Replacements in a minibinder against a bacterial signal peptidase

The target is a signal peptidase of the S26 family from Enterobacterales, or possibly one domain of it.

Target sequence: MYFKSYPASYTKNDTVLVCLDDEIARWSVDHHIIAGGLGCRQSAPLLKKIVATEGDRVTVTHKGIVVNDVLVPNTAPIARKIKQWNIIDREILLKPTEYIVVANQNNLSFDSRYFGVVTDRNITAKIRPFYLFD

The starting binder has 74 residues: MKRKNGERLTIYVLPKPKGLVDLYFEFEGGSVVAVRASKADQDELVKLAVRARNFDELVELVRANPKFRIIGLN

Predicted starting complex, target first:
């Protein structure tokens, strides 16, 4: 990022690659939640979708991630083996460069339901499908 | 495109320096295999992935081929 003119700007429904902060990434690899490997410093990058951006009000509850009073489907933090890095039931207002990311087609996704806010420093790329095979 | 006897597959391509590419293979239900390859081998990797019926089969096929490197499983 330091050689770019500006940080990238992302919008809701963008698909992104995420590199978690070292503490979270290292814990996650050590506990077999995500793969170690290339791409990020400690782990493989995560493929996630943005569901909240600057100015959104966000709460993670036992029923899931709530954005501006709307529950994001299939985002309840149900896996007890996964460390909760964020405060449950605490509403936050997202600041510039802050995002909430999910892969909520999977009810066991390791995403913002456990690790909370990611920033533009965690997002390494916006990507689009190149091929789709039904 | 439709798949013969396989899960829905979405392929994302991320160009990398030095003639490399990272391909992300997202299966139905959200499982992802991430693979690094040379750009020259991209089409072969895509063909391999299209033949895989699911996440587990793609992992096995990629592991059997040393020119492809798994960089993530999720």
């Amino acid at each position: 990022m330091y050689f770019k003119s500006y940080p990238a700007s992302y919008t809701k429904n963008d698909t992104v690659l995420v590199c978690l902060d070292d503490e979270i990434a290292r814990w996650s690899v050590d506990h077999h939640i995500i793969a170690g490997g290339l791409g990020c410093r400690q782990s493989a990058p995560l493929l996630k979708k943005i569901v909240a951006t600057e100015g959104d009000r966000v709460t993670v509850t036992h029923k899931g991630i709530v954005v501006n009073d709307v529950l994001v489907p299939n985002t309840a933090p149900i896996a007890r083996k996964i460390k909760q890095w964020n405060i449950i039931d605490r509403e936050i207002l997202l600041k510039p460069t802050e995002y909430i990311v999910v892969a909520n087609q999977n009810n066991l996704s390791f995403d913002s339901r456990y690790f909370g806010v990611v920033t533009d420093r965690n997002i390494t790329a916006k990507i689009r499908p190149f091929y789709l095979f039904d | 495109m439709k798949r013969k006897n396989g899960e829905r597959l979405t392929i994302y391509v991320l160009p990398k320096p030095k003639g490399l590419v990272d391909l992300y293979f997202e299966f139905e239900g959200g499982s992802v295999v991430a693979v690094r390859a040379s750009k020259a081998d991209q089409d072969e990797l895509v063909k391999l992935a299209v033949r895989a019926r699911n996440f587990d089969e793609l992992v096995e096929l990629v592991r059997a081929n040393p020119k492809f490197r798994i960089i993530g499983l999720n």

The site on the target includes a strand carrying Phe130, Tyr131, Leu132 and Phe133, which pairs with the binder's first strand through backbone hydrogen bonds. It extends over the target's nonpolar Leu17, Leu47 and Ile127 to loops bearing Leu38 and Gln105. All structures and binding effects here, however plausible, are computed rather than measured.

Each candidate makes replacements in the incumbent, the best binder so far, and they carry forward only if it becomes the new incumbent.

Suppose Leu14 is changed to His. Is the binder predicted to become poorer?

Result: No, better. On the first strand, histidine keeps leucine's contact with target Ala125 and adds target Leu17, although binder Tyr24 loses target Pro45. The flat ring may fit this patch more closely. His14 joins the incumbent.

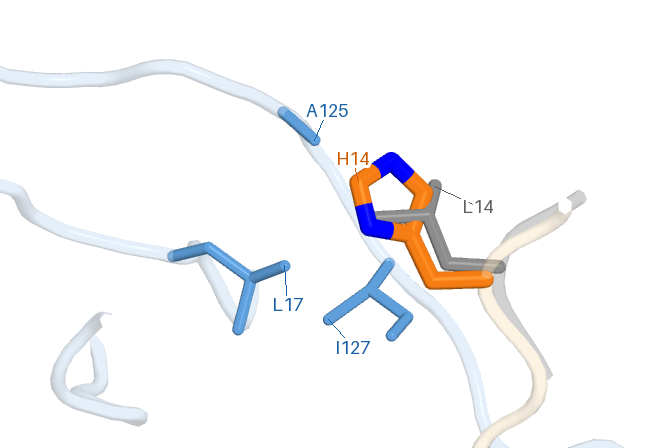
Leu14 to His, with the old side chain gray, the new one orange, and target Leu17, Ala125 and Ile127 blue. Here and below, any dashes link polar atoms that lie close in one sampled model; the text follows the consensus of the predictions, so the two can differ.

Is predicted binding lower or higher after Tyr24 to Ala?

Result: Much lower. This second-strand tyrosine rests against target Leu17, Leu47 and Ile127, and with alanine no reliable complex emerges. A methyl group is probably too small to cover that hydrophobic surface.

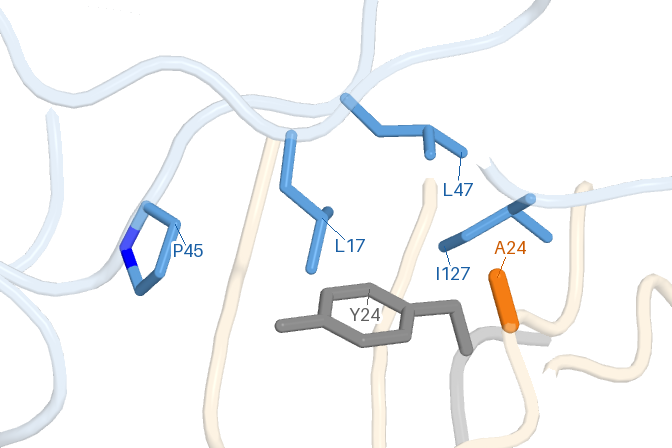
Tyr24 to Ala, with target Leu17, Pro45, Leu47 and Ile127.

True or false: with Asn74 to Ser, the binder is expected to fall behind the incumbent.

Result: False; it does about as well. The terminal asparagine only grazes target Ile33, Ile34 and Leu46, and serine makes no lasting contact, so there seems little to lose. The incumbent keeps Asn74.

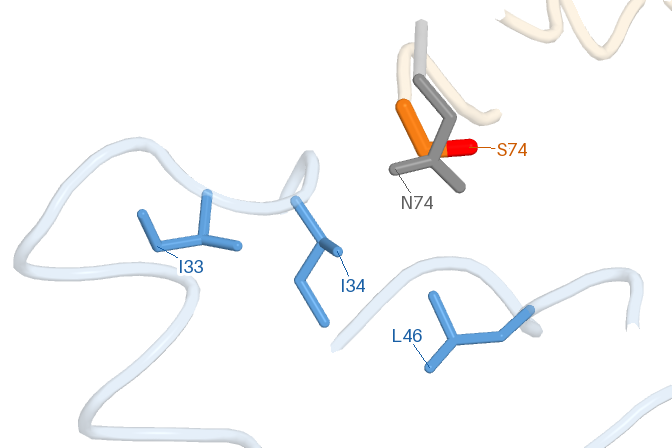
Asn74 to Ser, with target Ile33, Ile34 and Leu46.

Is the candidate with Tyr12 to Ala and Arg69 to Lys expected to bind worse?

Result: Yes, far worse. Tyr12 reaches from the first strand to target Thr15, Leu47, Ile127, Arg128 and Pro129, while fourth-strand Arg69 meets target Leu38. The candidate cannot be placed with confidence. Losing the ring is the likelier cause, but the two replacements are not separated.

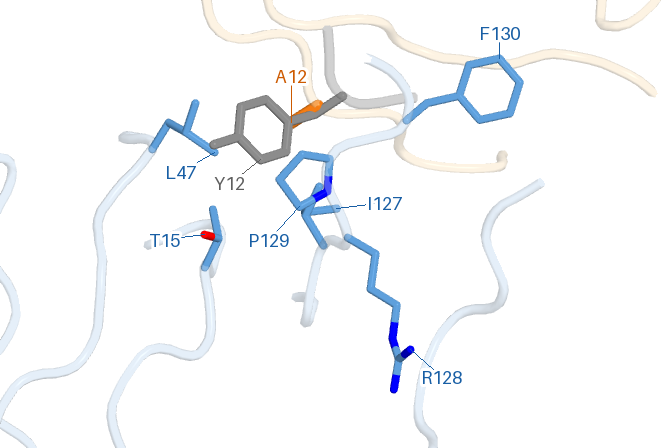
Tyr12 to Ala, with target Thr15, Leu47 and Ile127 through Phe130.

In which direction do Arg8 to Asn, Glu26 to His and Val50 to Ala push modelled binding?

Result: Downward. Loop position 8 lets go of target Leu132 and Asp134, and helix position 50 of target Phe133. On the second strand, His26 merely brushes target Gln105, to which glutamate hydrogen-bonds. Binder Met1 also loses its backbone bonds, so several losses may add up.

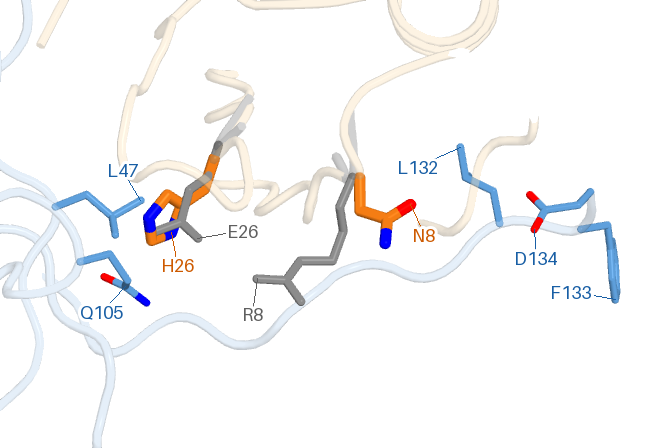
Glu26 to His and Arg8 to Asn, with target Gln105, Leu132 and Asp134.

Suppose Met1 to Tyr and Leu9 to Phe are both present. Is a poorer binder predicted?

Result: Yes, a much poorer one. Met1 and first-strand Leu9 both touch target Phe133, and their backbones bond to the target's last three residues. The candidate has no dependable bound arrangement, perhaps because the added rings crowd this end of the pairing.

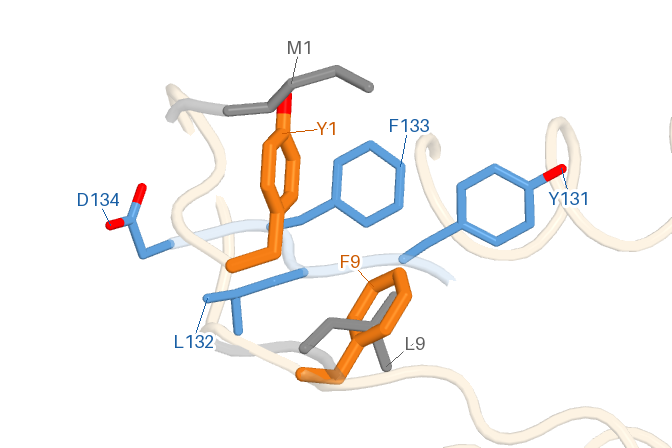
Met1 to Tyr and Leu9 to Phe, overlaid on the incumbent's pose, with target Tyr131 through Asp134.

Is computed binding lower or higher after Thr10 to Ser and Tyr12 to Phe?

Result: Lower. Phenylalanine keeps all of tyrosine's partners, but serine gives up threonine's first-strand packing against target Pro129 and Leu132, and binder Tyr24 loses target Leu47. Threonine's methyl group may matter, though tyrosine's hydroxyl could too.

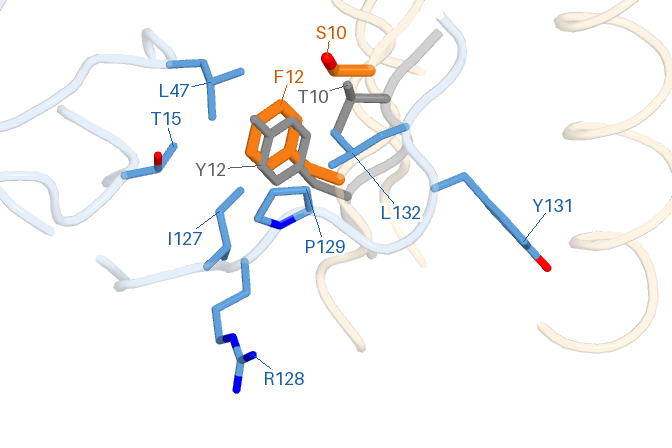
Tyr12 to Phe and Thr10 to Ser, with target Leu47, Ile127, Pro129 and Leu132.

True or false: Met1 to Tyr, Thr10 to Val and Asn74 to Tyr together weaken predicted binding.

Result: True. Tyr74 gains packing against target Ile34, Leu46 and Leu47 and a hydrogen bond to that last residue's backbone, while Val10 keeps threonine's partners. However, position 1 loses target Leu132 and Phe133, binder His14 loses target Ala125, and binder Glu26 loses its bond to target Gln105. These losses apparently outweigh the gains.

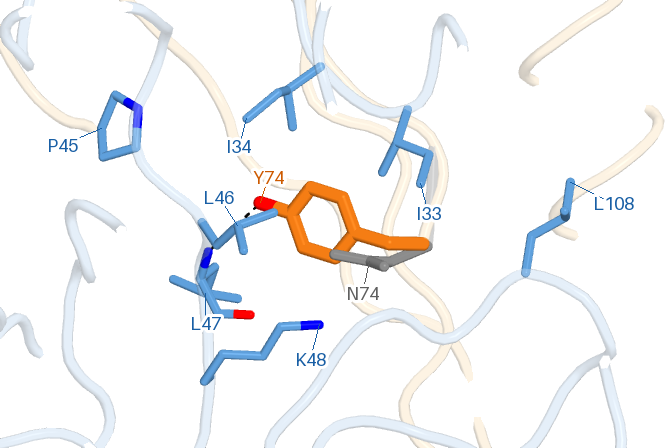
Asn74 to Tyr, with the old binder overlaid on the new pose beside target Ile34, Leu46 and Leu47.

Is the candidate with His14 to Asn and Val46 to Pro predicted to bind worse?

Result: Yes, worse. Asn14 holds target Leu17 but not Ala125, and position 46 loses its contact with target Tyr131. Proline may also disturb the first helix, where it sits.

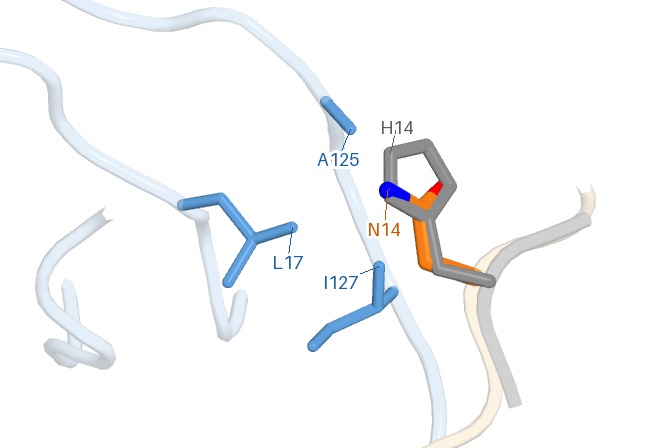
His14 to Asn, with target Leu17, Ala125 and Ile127.

Which way do Tyr12 to Ala, His14 to Val and Val50 to Arg move expected binding?

Result: Sharply downward. As with the earlier Ala12 candidate, no credible complex forms, which again suggests that the ring's broad packing matters. Changing His14 and putting a charge beside target Phe133 may contribute.

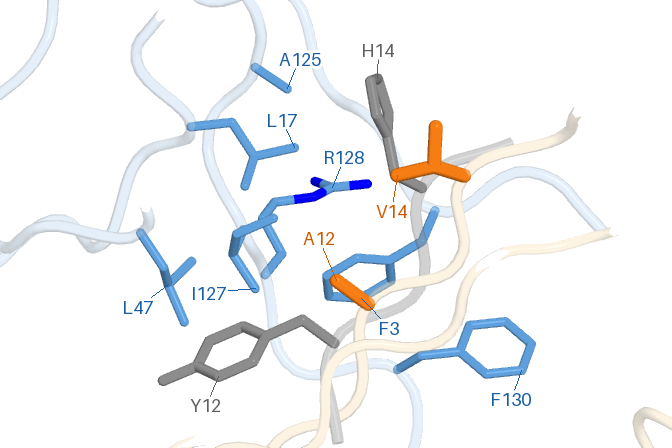
Tyr12 to Ala and His14 to Val, with target Leu17, Leu47, Ala125 and Ile127.

Suppose the replacements are Tyr12 to Leu and His14 to Pro. Does predicted binding suffer?

Result: Yes, greatly. The binder finds no convincing position. Leucine may not span the target surface from Thr15 to Pro129 as tyrosine does, and proline could distort the first strand near target Leu17 and Ala125.

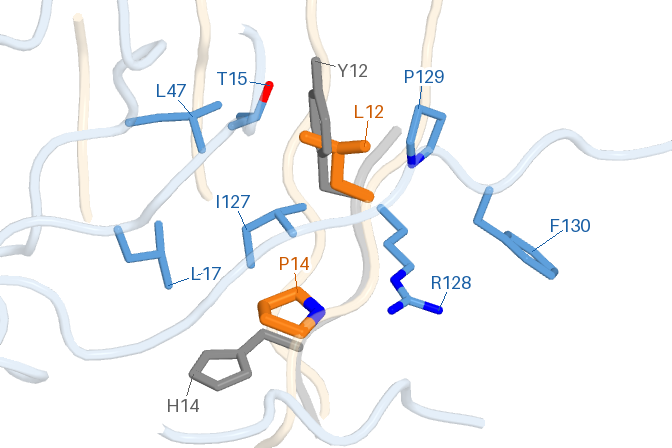
Tyr12 to Leu and His14 to Pro, with target Thr15, Leu17, Leu47 and Pro129.

Is modelled binding lower or higher after Glu26 to Tyr?

Result: Far lower. Glutamate hydrogen-bonds to target Gln105, and this replacement alone leaves the complex uncertain. The spot seems to suit a flexible hydrogen-bond acceptor better than a ring, consistent with the His26 candidate.

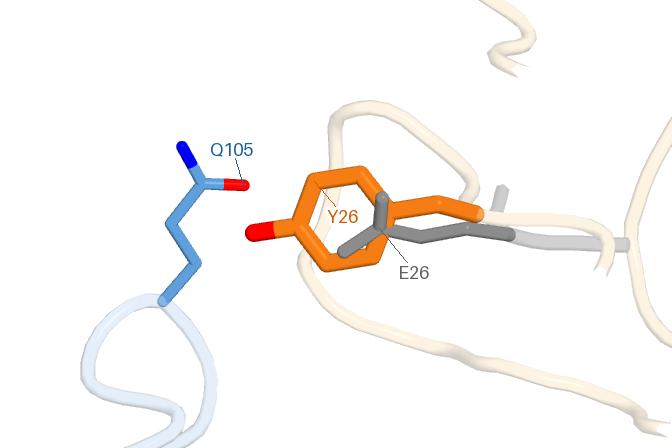
Glu26 to Tyr, with target Gln105.

True or false: with Lys2 to Ser and Ile11 to Val, predicted binding falls below the incumbent's.

Result: False; it improves. Val11 keeps the backbone bonds to target Phe130 and Tyr131 and the packing against target Tyr131 and Phe133. Loop position 2 eases away from target Asp134, and binder Val46 gains target Phe133. The smaller valine may let the helix settle closer, but either replacement could be responsible. Both carry forward.

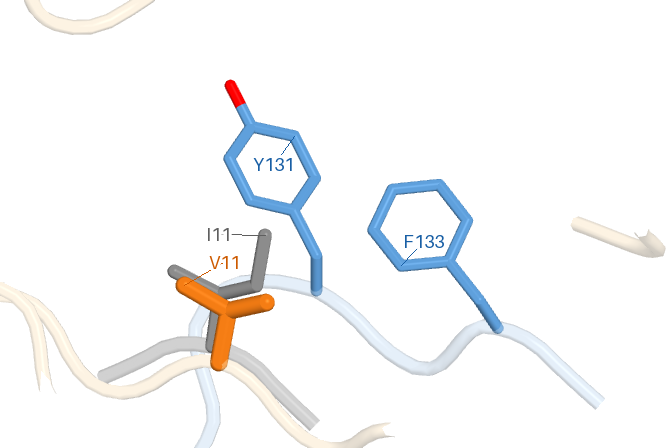
Ile11 to Val, with target Tyr131 and Phe133.

Is the candidate with Lys18 to Asp, Phe55 to Leu and Asn74 to Gln expected to bind worse?

Result: No, far better. Where asparagine only skims the surface, Gln74 hydrogen-bonds to the backbone of target Pro45 and Leu47 and rests on Leu46 between them, plausibly through its extra reach. Binder Ile71 adds a backbone bond to target Leu38. Loop position 18 and second-helix position 55 make no lasting target contact before or after, but could help indirectly. All three join the incumbent.

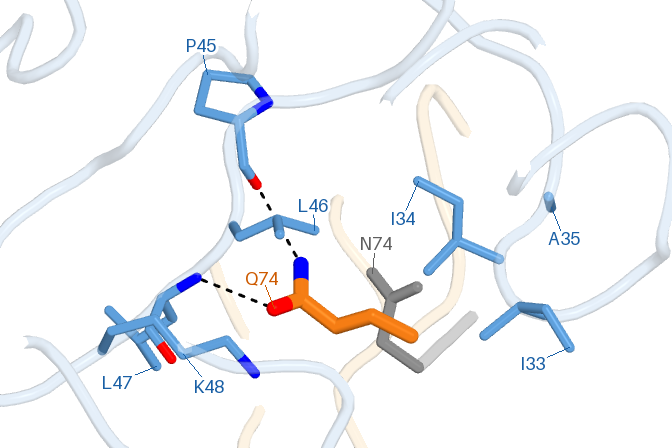
Asn74 to Gln, with target Pro45, Leu46 and Leu47.

In which direction do Val11 to Tyr, Val13 to Ala and Ile71 to Leu push computed binding?

Result: Steeply downward. Tyr11 shifts onto target Phe130 and Leu132 and loses the backbone bond to target Tyr131. Both it and binder Val46 leave target Tyr131 and Phe133. Ala13 still meets target Phe130, and Leu71 keeps target Leu38 but not Ala44. Bulk at position 11 is the leading suspect.

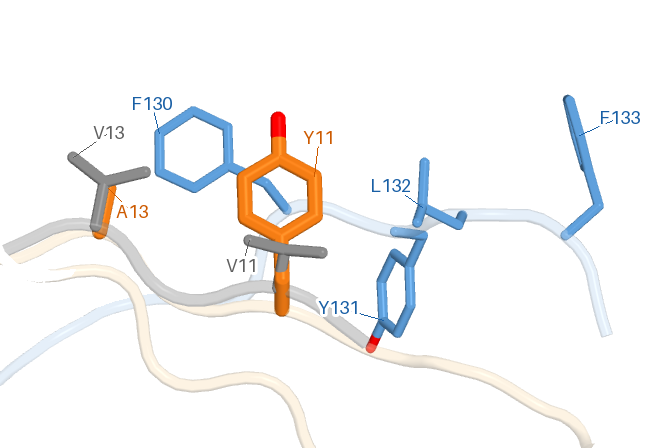
Val11 to Tyr and Val13 to Ala, with target Phe130 through Phe133.

Suppose Val11 to Leu, Tyr24 to Glu and Glu26 to Trp are combined. Is a poorer binder predicted?

Result: Yes, a far poorer one, with no trustworthy placement. A charge replaces the ring on target Leu17, a large ring replaces the partner of target Gln105, and the side chain against target Tyr131 changes shape. The first two echo earlier setbacks, though any could contribute.

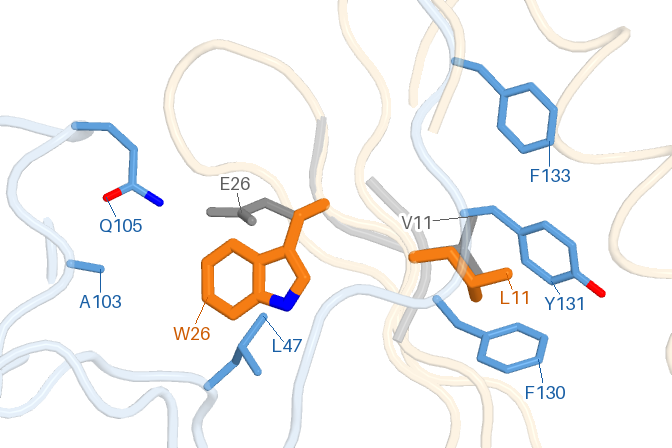
Glu26 to Trp and Val11 to Leu, overlaid on the incumbent's pose, with target Gln105, Tyr131 and Phe133.

Is expected binding lower or higher after Ala34 to Ile and Ile71 to Met?

Result: Lower. Third-strand position 34 still only grazes the target near Ala44. Fourth-strand Met71 touches target Leu38 but loses the backbone bond to it and the contact with target Ala44. Binder Arg69 and Leu73 lose contacts too, suggesting that this strand loosens.

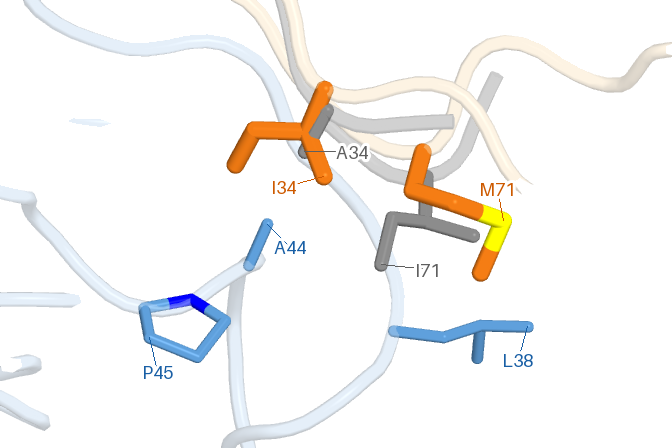
Ile71 to Met and Ala34 to Ile, with target Leu38, Ala44 and Pro45.

True or false: Leu9 to Asp, Val11 to Ile and Gln74 to Asp together reduce predicted binding.

Result: True, and severely, leaving no well-defined complex. Earlier incumbents tolerate Ile11, so suspicion falls on the aspartates. One puts a charge against target Phe133, and the other cannot donate hydrogen bonds to the target backbone as glutamine's side chain can.

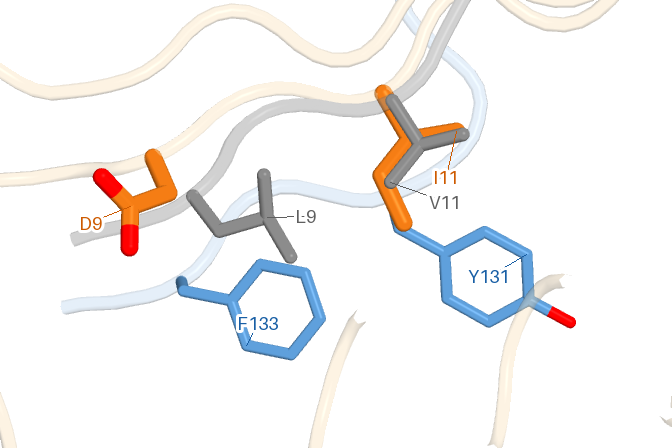
Val11 to Ile and Leu9 to Asp, with target Tyr131 and Phe133.

Is the candidate with Arg8 to Ala, Leu9 to Gln and Val50 to Asn predicted to bind worse?

Result: Yes, worse. Position 8 loses target Asp134, positions 9 and 50 lose target Phe133, and binder Val11 loses target Tyr131. Polar amides probably suit this aromatic patch poorly, letting the paired strands fray.

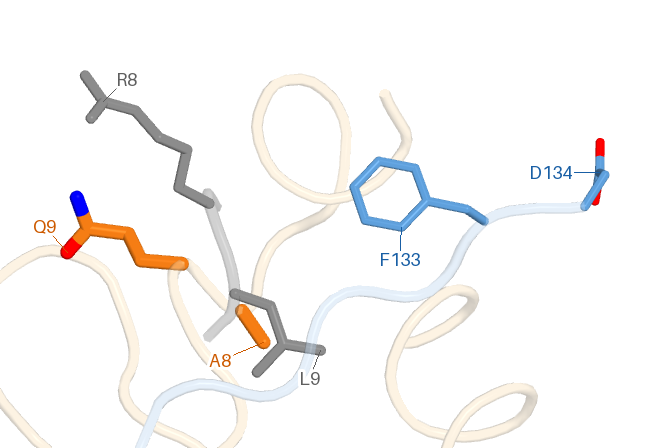
Leu9 to Gln and Arg8 to Ala, with target Phe133 and Asp134.

The best design overall carries Lys2 to Ser, Ile11 to Val, Leu14 to His, Lys18 to Asp, Phe55 to Leu and Asn74 to Gln. Its interface is modelled with confidence, and it is predicted to bind far better than the start.

Final sequence: MSRKNGERLTVYVHPKPDGLVDLYFEFEGGSVVAVRASKADQDELVKLAVRARNLDELVELVRANPKFRIIGLQ

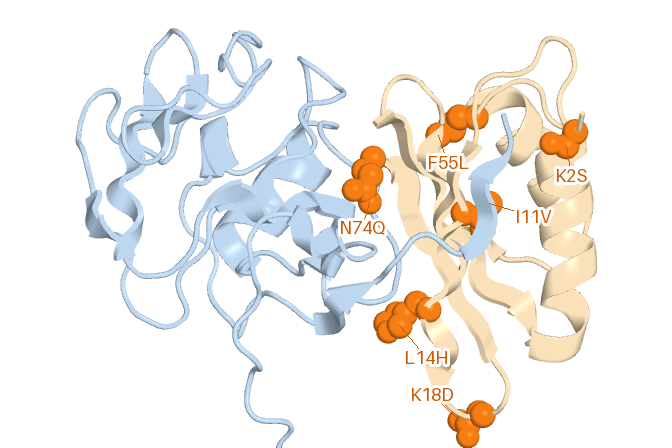
The final complex, with the target pale blue, the binder pale orange, and side chains that differ from the start as orange spheres.

Against this target, the predictions favor a binder strand paired with target Phe130 through Phe133, with modest nonpolar side chains at binder positions 9, 11, 46 and 50 around target Tyr131 and Phe133. They favor tyrosines at binder positions 12 and 24 over the neighboring hydrophobic surface, supported by Thr10 and His14. They also favor binder Glu26 bonding to target Gln105, binder Ile71 against target Leu38, and binder Gln74 reaching the target backbone.

The clearest things to avoid are stripping the ring from binder position 24 and adding one at 26. Combined replacements also argue, less directly, against a nonaromatic residue at 12, a bulky one at 11, polar or charged residues at 9 and 50, and proline in the contacting strand or helix.